A phenylalanine on a loop of the target, flanked by an arginine and a leucine, marks a site where charged and oily side chains sit close together. The target is an SRPBCC family protein from Actinomycetes, possibly one domain of it, and the binder is a 70-residue minibinder with three helices. All structures and effects here are computed, and no experiment confirms them.

Target sequence: MADLDPIRRLRVMAASIRGAGVAERVVPATVDQVWAVASDLENELPHLVRDFRSVRVSGRDGDRLTMHARGLLGQRARFDVVLEPGWCWCQSRFLLCGMAAAPHPDGTTFGFLGGVRLPVAGVLAPLLSTAGRPLIAGVLDRLEQRVELRQL

Starting binder: DDDDEEEVEEILFALAIIIRKFKFAKHESNNPSDKKIVIEILEYLLDENSIDNTEIKKIIKELLEELKDD

Predicted structure:
């Protein structure tokens, strides 16, 4: 099978998930610089995604790990995570989160996906995808800021 | 049951994300019926559930307050 670049892979995932929000941005930094931020789930994901108050990682086995997240009100969620160079997929019972990074002539294309697996998400899909865009744009803004901070 | 409480917490995590999206929806796409669906789910969890966990009940009530604060 031909290698899918991570950004195309993320787009395929987004097309199959009703109500998922997805956005991409070219960040003026190398893939390694971008991924150093994106892959640091415990220290960076709460800064990138405002729905996470805190993140702890455990159970690392190769590219797989377990992520324990707390929401803004303290509610817990456990995610199964695949974390590879340029690709991260986080999946809980009811939540999906994806990140992808690929080289671009002007730096790195970074993509973020957020989705909900509850049956109600199908009914609410138009609202969720429309409202998700500003929230995901915020993730991309904060990713750029965190990348810049590491370069100082 | 601990597994039931964990599942409810994960539902509430997901609902909190949905509720936050209502805040960012444009006025013409922010359908009151959509909020009502989420309110009914939260009220079901609060009233019909045998969960005795006061922290879970507190989270449900806080989410209801966010939705009813139009």
């Amino acid at each position: 099978m031909a290698d899918l670049d991570p950004i195309r892979r993320l787009r395929v995932m987004a097309a199959s998930i009703r109500g998922a929000g997805v956005a991409e941005r070219v960040v003026p930094a190398t893939v390694d610089q971008v991924w150093a931020v994106a892959s640091d789930l415990e220290n960076e994901l709460p800064h990138l995604v405002r729905d996470f108050r805190s993140v702890r990682v455990s159970g690392r086995d190769g590219d797989r790990l377990t992520m324990h997240a707390r929401g803004l009100l303290g509610q817990r969620a456990r995610f199964d995570v695949v974390l590879e160079p340029g690709w991260c997929w986080c999946q809980s019972r009811f939540l999906l989160c994806g990140m992808a990074a690929a080289p671009h002539p002007d730096g790195t294309t970074f993509g973020f996906l957020g989705g909900v697996r509850l049956p109600v998400a199908g009914v609410l899909a138009p609202l969720l995808s429309t409202a998700g865009r500003p929230l995901i744009a915020g993730v991309l803004d904060r990713l750029e800021q965190r990348v810049e901070l590491r370069q100082l | 049951d601990d597994d039931d409480e964990e599942e409810v917490e994960e539902i509430l995590f997901a609902l909190a994300i949905i509720i936050r999206k209502f805040k960012f929806a444009k006025h013409e796409s922010n359908n009151p019926s959509d909020k009502k669906i989420v309110i009914e789910i939260l009220e079901y969890l609060l009233d019909e559930n045998s969960i005795d966990n006061t922290e879970i009940k507190k989270i449900i009530k806080e989410l209801l307050e966010e939705l009813k604060d139009d």

That phenylalanine is target F94. The binder's first helix runs past it, alongside the target strand carrying R76 and out to a hydrophobic helical stretch around target L127. The second helix meets target V120 and L124, and the third meets target L73. Each candidate adds mutations to the incumbent, the best design up to that point, and is compared with it.

The first candidate carries E9F and S29Y, and it comes out ahead in the prediction. In the first helix, binder E9 gives up a salt bridge and a hydrogen bond to target R76. F9 rests against that arginine instead, while binder E6 takes over the salt bridge. In a binder loop, Y29 lies against target P126 and L127, where serine only grazed the surface. Either ring could account for the gain, and both are carried forward in the new incumbent.

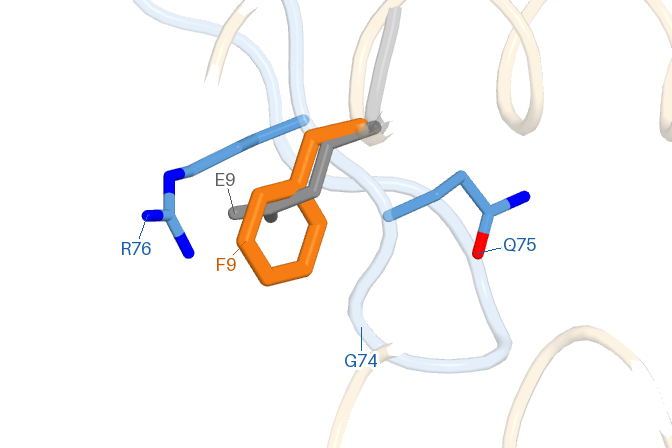
E9F beside target G74, Q75 and R76, with the old side chain gray, the new one orange and the target's residues blue. In every panel, a dashed line is a polar contact in that particular model; the description keeps to bonds found in a majority of the models.

With F24I and E66R, predicted binding is improved. Binder I24 keeps the phenylalanine's contacts with target P134 and L135 and adds A131, while its neighbor A25 reaches target T130. In the third helix, R66 settles against target L73, which the glutamate hardly reached. Closer nonpolar contact at either place may explain the result. This candidate becomes the incumbent.

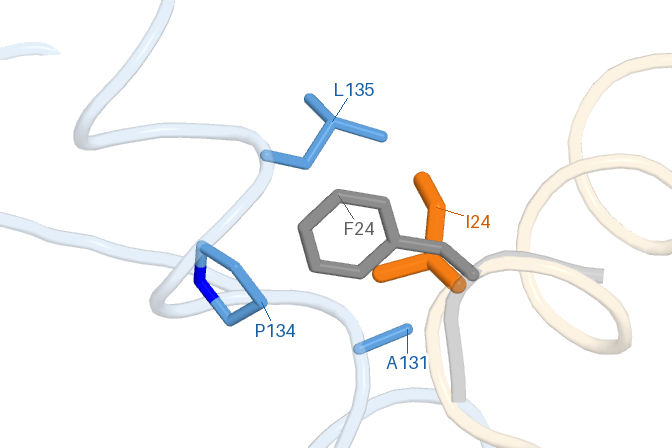
F24I with target A131, P134 and L135.

E7A with K58R is predicted to be harmless, though no help. Alanine at binder position 7 still meets target R93 but loses F94, and R58 in the third helix gains a hydrogen bond to the backbone of target L73. Either both changes matter little or they cancel. Neither is kept.

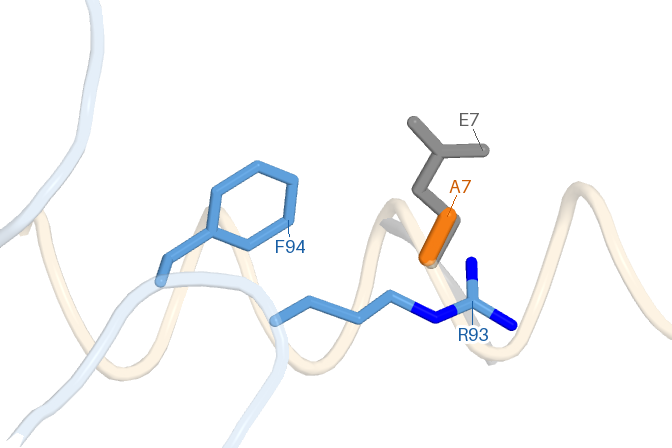
E7A with target R93 and F94.

E10D and I11A leave predicted binding essentially unchanged. Binder E10 lies against target A77 and F94 and hydrogen bonds to the backbone of R78. The shorter D10 bonds instead to target S92 and the backbone of R93 and F94, apparently trading one polar anchor for another. A11 still touches target F94, so a large side chain seems optional there. The incumbent stays.

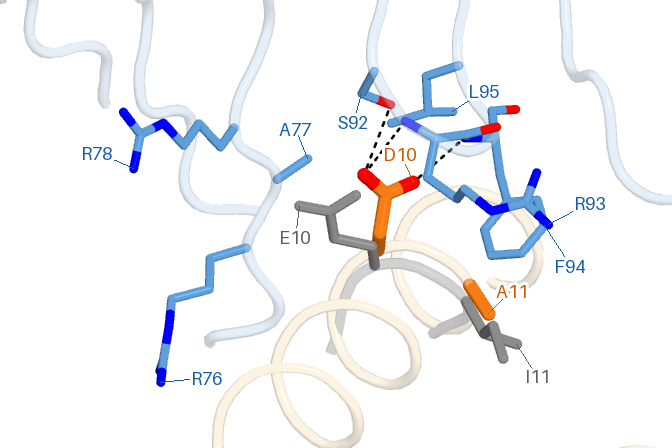
E10D and I11A with target R76, A77, R78, S92, R93, F94 and L95.

The pair I17T and E62D makes no appreciable difference to the prediction and is not adopted. Binder T17 meets target D51 and L95 just as isoleucine does, and a partly polar side chain plausibly suits that mixed patch. D62 remains against target L73, and binder R20 picks up contacts with target R50.

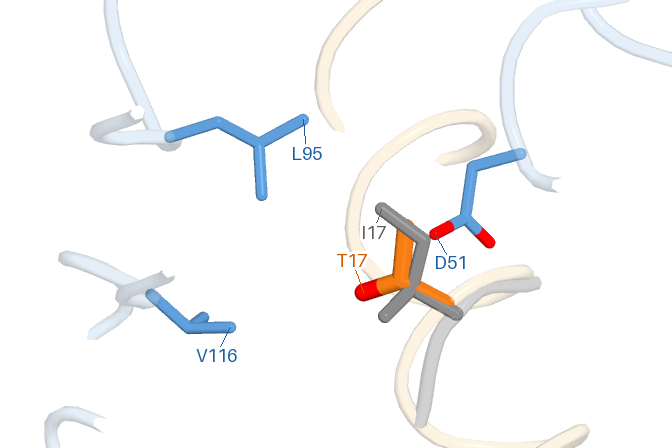
I17T with target D51, L95 and V116.

D34W together with K58R is computed to be unfavorable. In the second helix, W34 touches target L124 as the aspartate does, finding no new partner for all its bulk. Meanwhile binder I18 loses target L124 and binder K21 loses target L128. R58 again bonds to the backbone of target L73. Since it was tolerated earlier, suspicion falls on the tryptophan, which may disturb the fit along the target's helix.

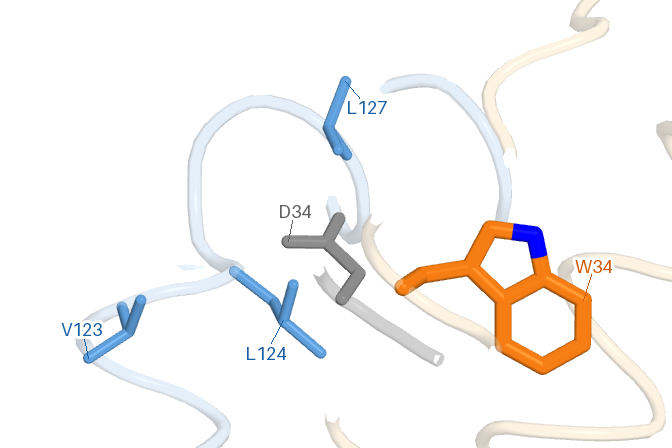
D34W with target V123, L124 and L127.

For E10D with K58R, the predicted effect is neutral. Binder D10 again turns toward target S92, R93 and F94, and R58 makes its bond to target L73. A salt bridge appears between binder E55 and target R70, while the one between binder D3 and target R93 disappears. The exchanges seem to balance, and the incumbent stands.

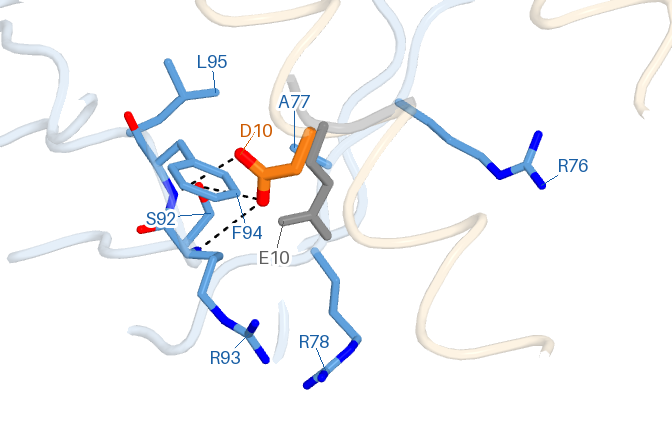
E10D with target R76, A77, R78, S92, R93, F94 and L95.

Combining E10D with I18V puts the candidate far behind in the prediction. Binder D10 makes the same bonds as in the neutral candidates, which points toward the valine. Binder I18 rests on target L124, whereas V18, one carbon shorter, meets L128 instead. The isoleucine may fill this hydrophobic spot better, although so modest a shift does not fully explain so large a loss.

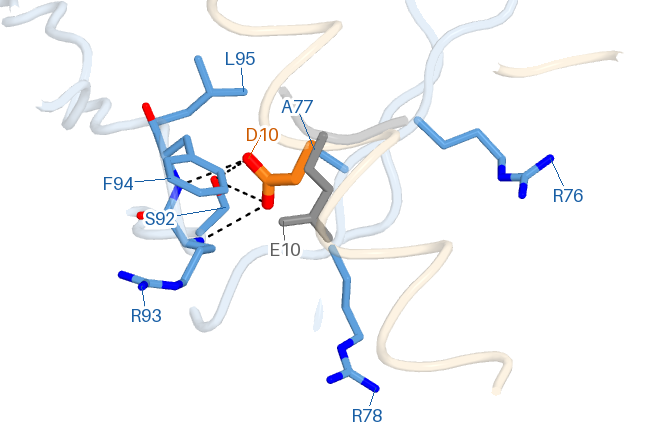
E10D with target R76, A77, R78, S92, R93, F94 and L95.

E10D with D34W is predicted to be very harmful. This time binder W34 has no lasting contact with the target. D10 still reaches target S92 and R93, but the backbone-to-backbone hydrogen bond from position 10 to target R76 is gone, as is the salt bridge from binder E6 to that arginine. Both candidates containing W34 fall behind, which suggests that the large ring unsettles the binding arrangement.

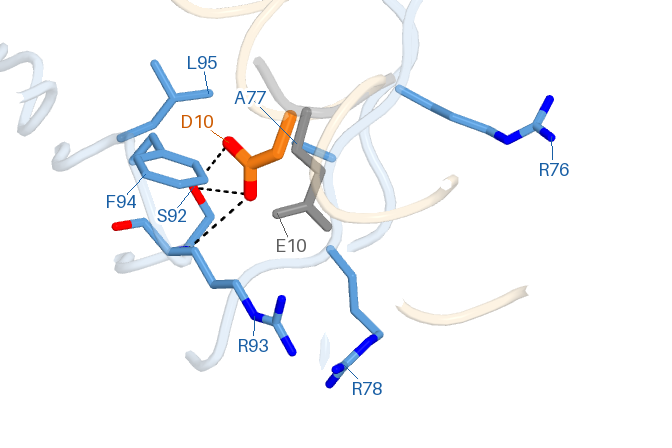
E10D with target R76, A77, R78, S92, R93, F94 and L95.

With E7M and E10P, predicted binding is sharply reduced. The binder can no longer be placed reliably, so its new contacts are unknown. Proline lacks both the carboxylate that binder E10 offers to the backbone of target R78 and the amide hydrogen that a helix needs. It is a likelier cause than M7, beside target R93 and F94, where alanine was tolerated.

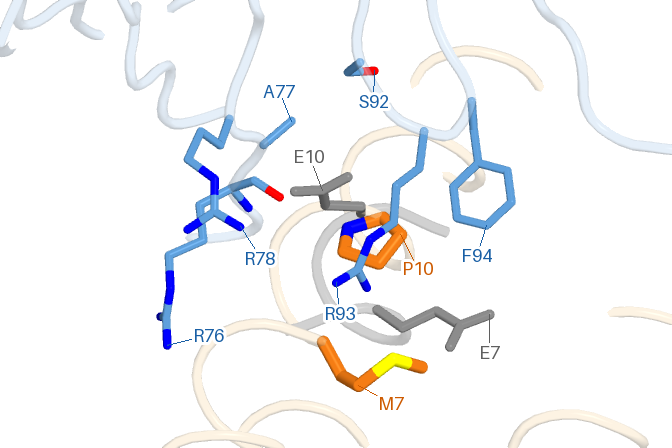
E10P and E7M laid onto the earlier design's pose, with target R76, A77, R78, S92, R93 and F94.

The predicted effect of F9D and I59V is strongly negative, and no trustworthy bound arrangement emerges. In the incumbent, binder F9 covers target R76 and binder I59 lies against target L73, G74 and Q75. Both replacements are smaller. Aspartate may be too short either to cover the arginine or to pair with it as the original glutamate did, but the valine could also be responsible.

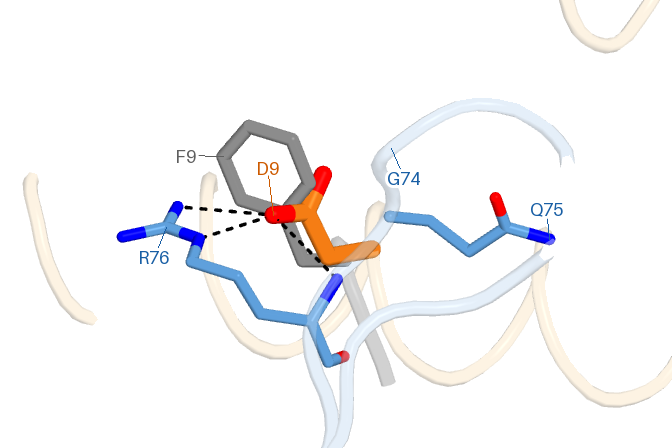
F9D with target G74, Q75 and R76.

F13L and E65K come out level with the incumbent in the prediction and are not kept. Binder F13 spreads across target D51, F52, A69 to G71, Q75 to A77 and L95, while leucine retains only Q75 and L95. Binder position 65 stays clear of the target with either side chain. The contacts do not explain why losing so much coverage costs so little.

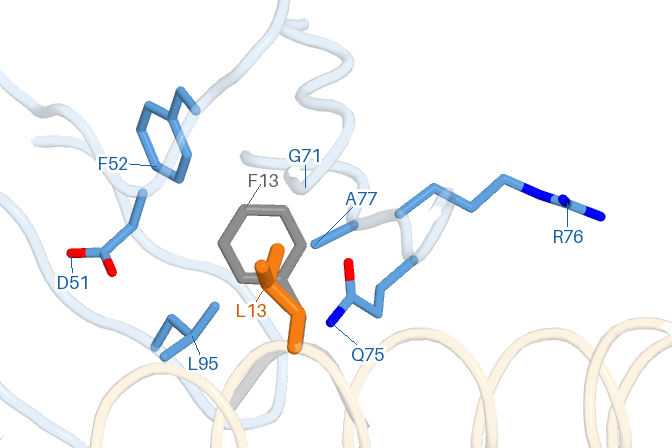
F13L with target D51, F52, G71, Q75, R76, A77 and L95.

E10L plus I41V is computed to be highly unfavorable, and the binder's placement becomes uncertain. Leucine at binder position 10 cannot form the side-chain hydrogen bonds to the target's backbone that glutamate and aspartate make. In the second helix, valine shortens the side chain that meets target V120. The missing polar anchor is a plausible cause, but the two effects cannot be separated.

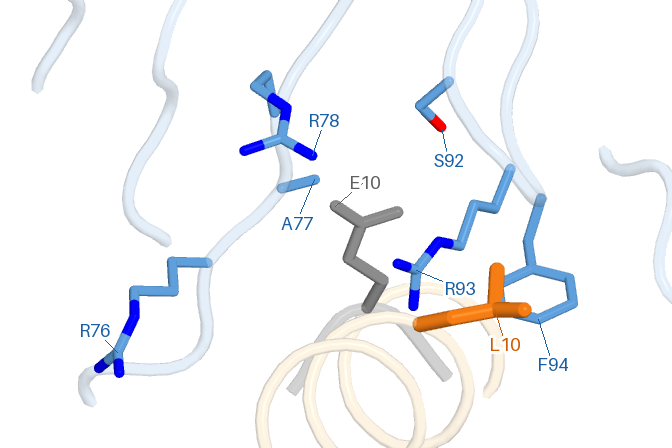
E10L laid onto the earlier design's pose, with target R76, A77, R78, S92, R93 and F94.

A candidate with F9Y and Y29S comes out behind in the prediction. Binder Y9 lies against target R76 much as phenylalanine does. The larger change is in the loop, where Y29 covers target P126, L127 and T130 and serine only brushes L127. Binder A25 also loses target T130. The loss of the loop's aromatic ring is the likelier explanation.

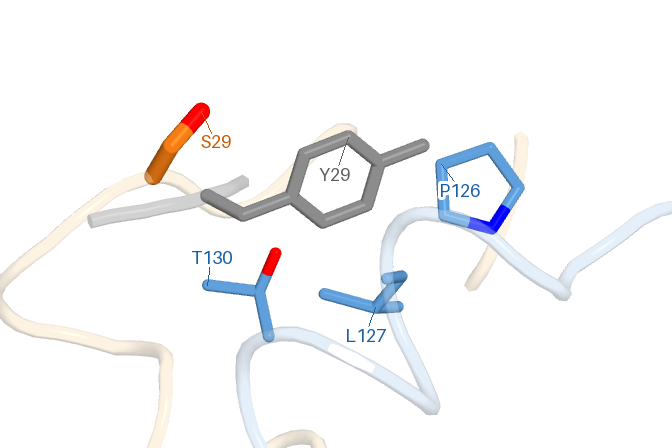
Y29S with target P126, L127 and T130.

Under E10D and Y29G, predicted binding is reduced. Binder D10 forms its familiar bonds around target S92, but G29 has no side chain to lay against target P126, L127 and T130. Glycine may also loosen the loop. Because D10 can be tolerated, this adds to the case that the tyrosine contributes.

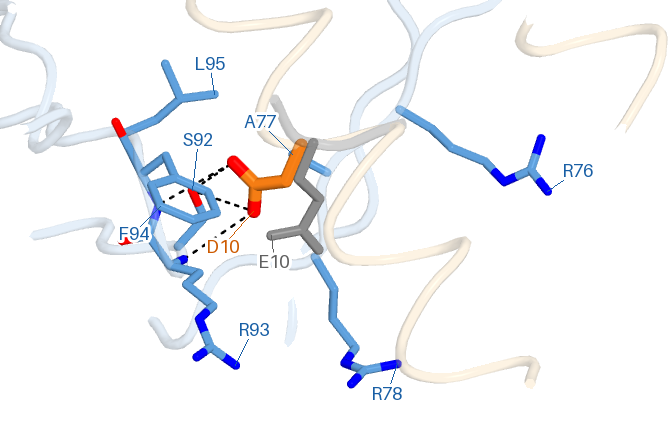
E10D with target R76, A77, R78, S92, R93, F94 and L95.

E10M with I24Q falls far behind in the prediction, leaving no dependable picture of the complex. Methionine at binder position 10 has roughly glutamate's reach but no carboxylate, consistent with the result for leucine. Glutamine at binder position 24 would bring a long polar side chain to nonpolar target A131, P134 and L135. Either or both may be at fault.

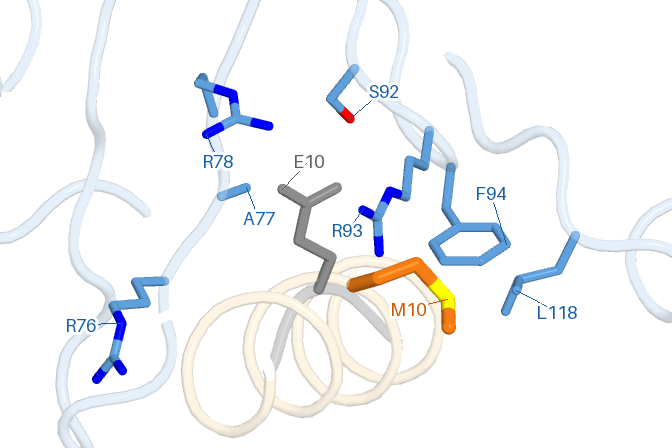
E10M laid onto the earlier design's pose, with target R76, A77, R78, S92, R93, F94 and L118.

For L15G and R20M, the predicted effect is large and negative. The bound arrangement is too uncertain to read, so only the incumbent's contacts offer clues. Glycine removes the side chain that binder L15 sets against target L118 and tends to weaken a helix. Methionine cannot make the salt bridge from binder R20 to target D51. Neither mutation can be singled out.

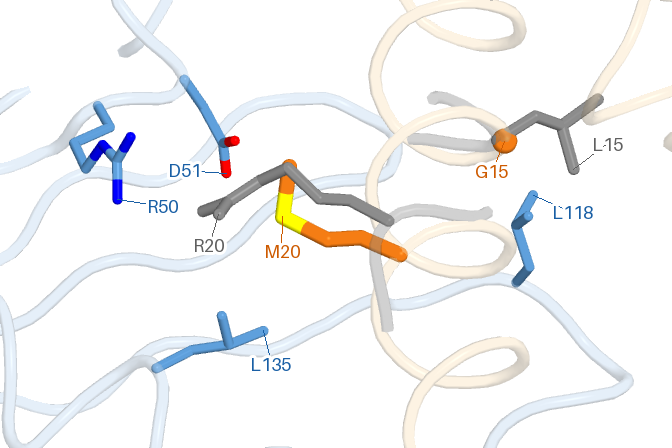
R20M and L15G with target R50, D51, L118 and L135.

E6F and F22Y are together predicted to be very harmful. Binder F6 lies across target R76, A77 and R78 but gives up the salt bridge to R76. Y22 still meets target L127, now bringing a hydroxyl to a hydrophobic patch. Binder A14 and I17 both lose target L95. The lost charge pair or a poorly accommodated hydroxyl may outweigh the added ring contact.

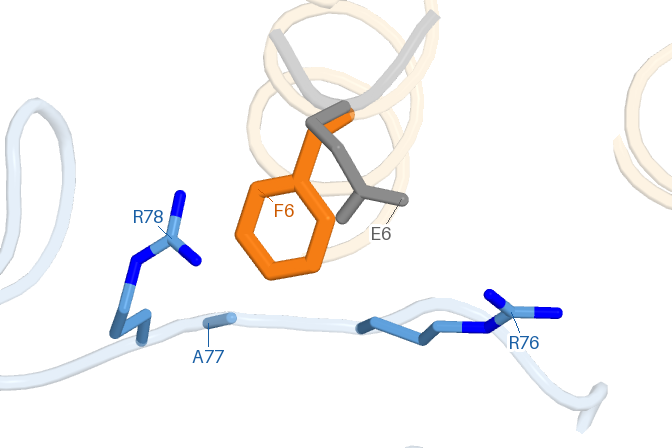
E6F with target R76, A77 and R78.

With E7R and I24T, predicted binding is about the same, and the incumbent is retained. Binder R7 keeps the contacts with target R93 and F94 despite bringing a like charge close to R93. T24 meets target A131, P134 and L135 as isoleucine does. Its similar branched shape may be enough to preserve the fit.

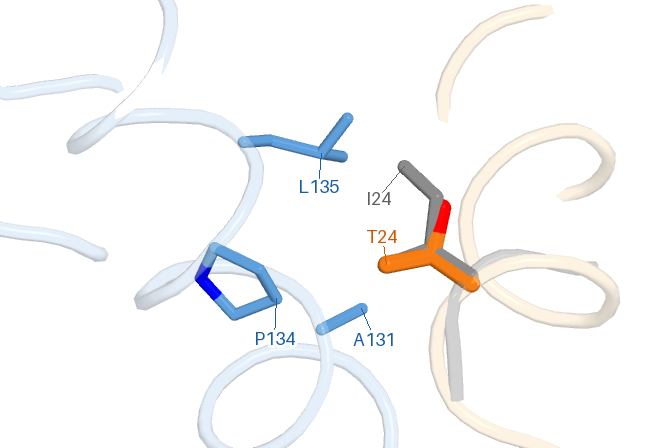
I24T with target A131, P134 and L135.

The best design overall is the second candidate, which carries E9F, F24I, S29Y and E66R. It comes out ahead of the starting binder in the prediction, and its interface is modelled with confidence.

Final binder: DDDDEEEVFEILFALAIIIRKFKIAKHEYNNPSDKKIVIEILEYLLDENSIDNTEIKKIIKELLERLKDD

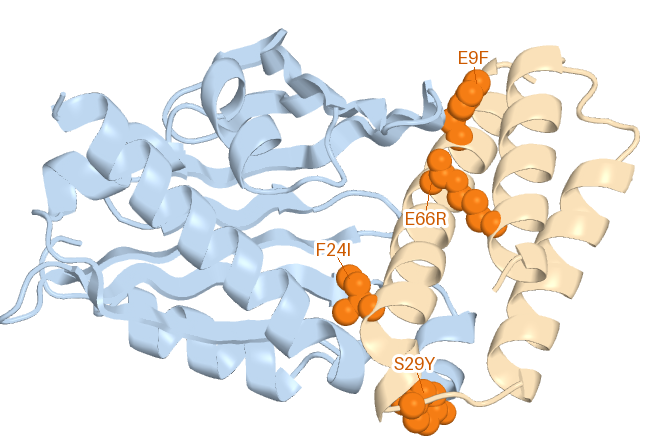
The whole final complex, with the target pale blue, the binder pale orange and the side chains that differ from the start as orange spheres.

The predictions favor a binder whose first helix combines polar anchors with close nonpolar contact, though every mutation came paired and single-position preferences are inferences. Binder position 10 appears to need an acid, glutamate or aspartate, to hydrogen bond with the target's backbone near F94. Target R76 is best served by binder E6 and an aromatic ring at position 9. Along the target's hydrophobic helical stretch, the favored binder residues are isoleucine at 18, a compact branched side chain at 24 and tyrosine at 29. Binder L15, R20, F22, I41 and I59 are worth keeping, since each was changed only in candidates with large predicted losses, and R66 adds contact with target L73.

Binder positions 7, 11, 13, 17, 58, 62 and 65 tolerate some substitution without predicted gain. The predictions argue against proline or a nonpolar side chain at binder position 10, tryptophan at 34, a shorter side chain at 18 and a small residue at 29.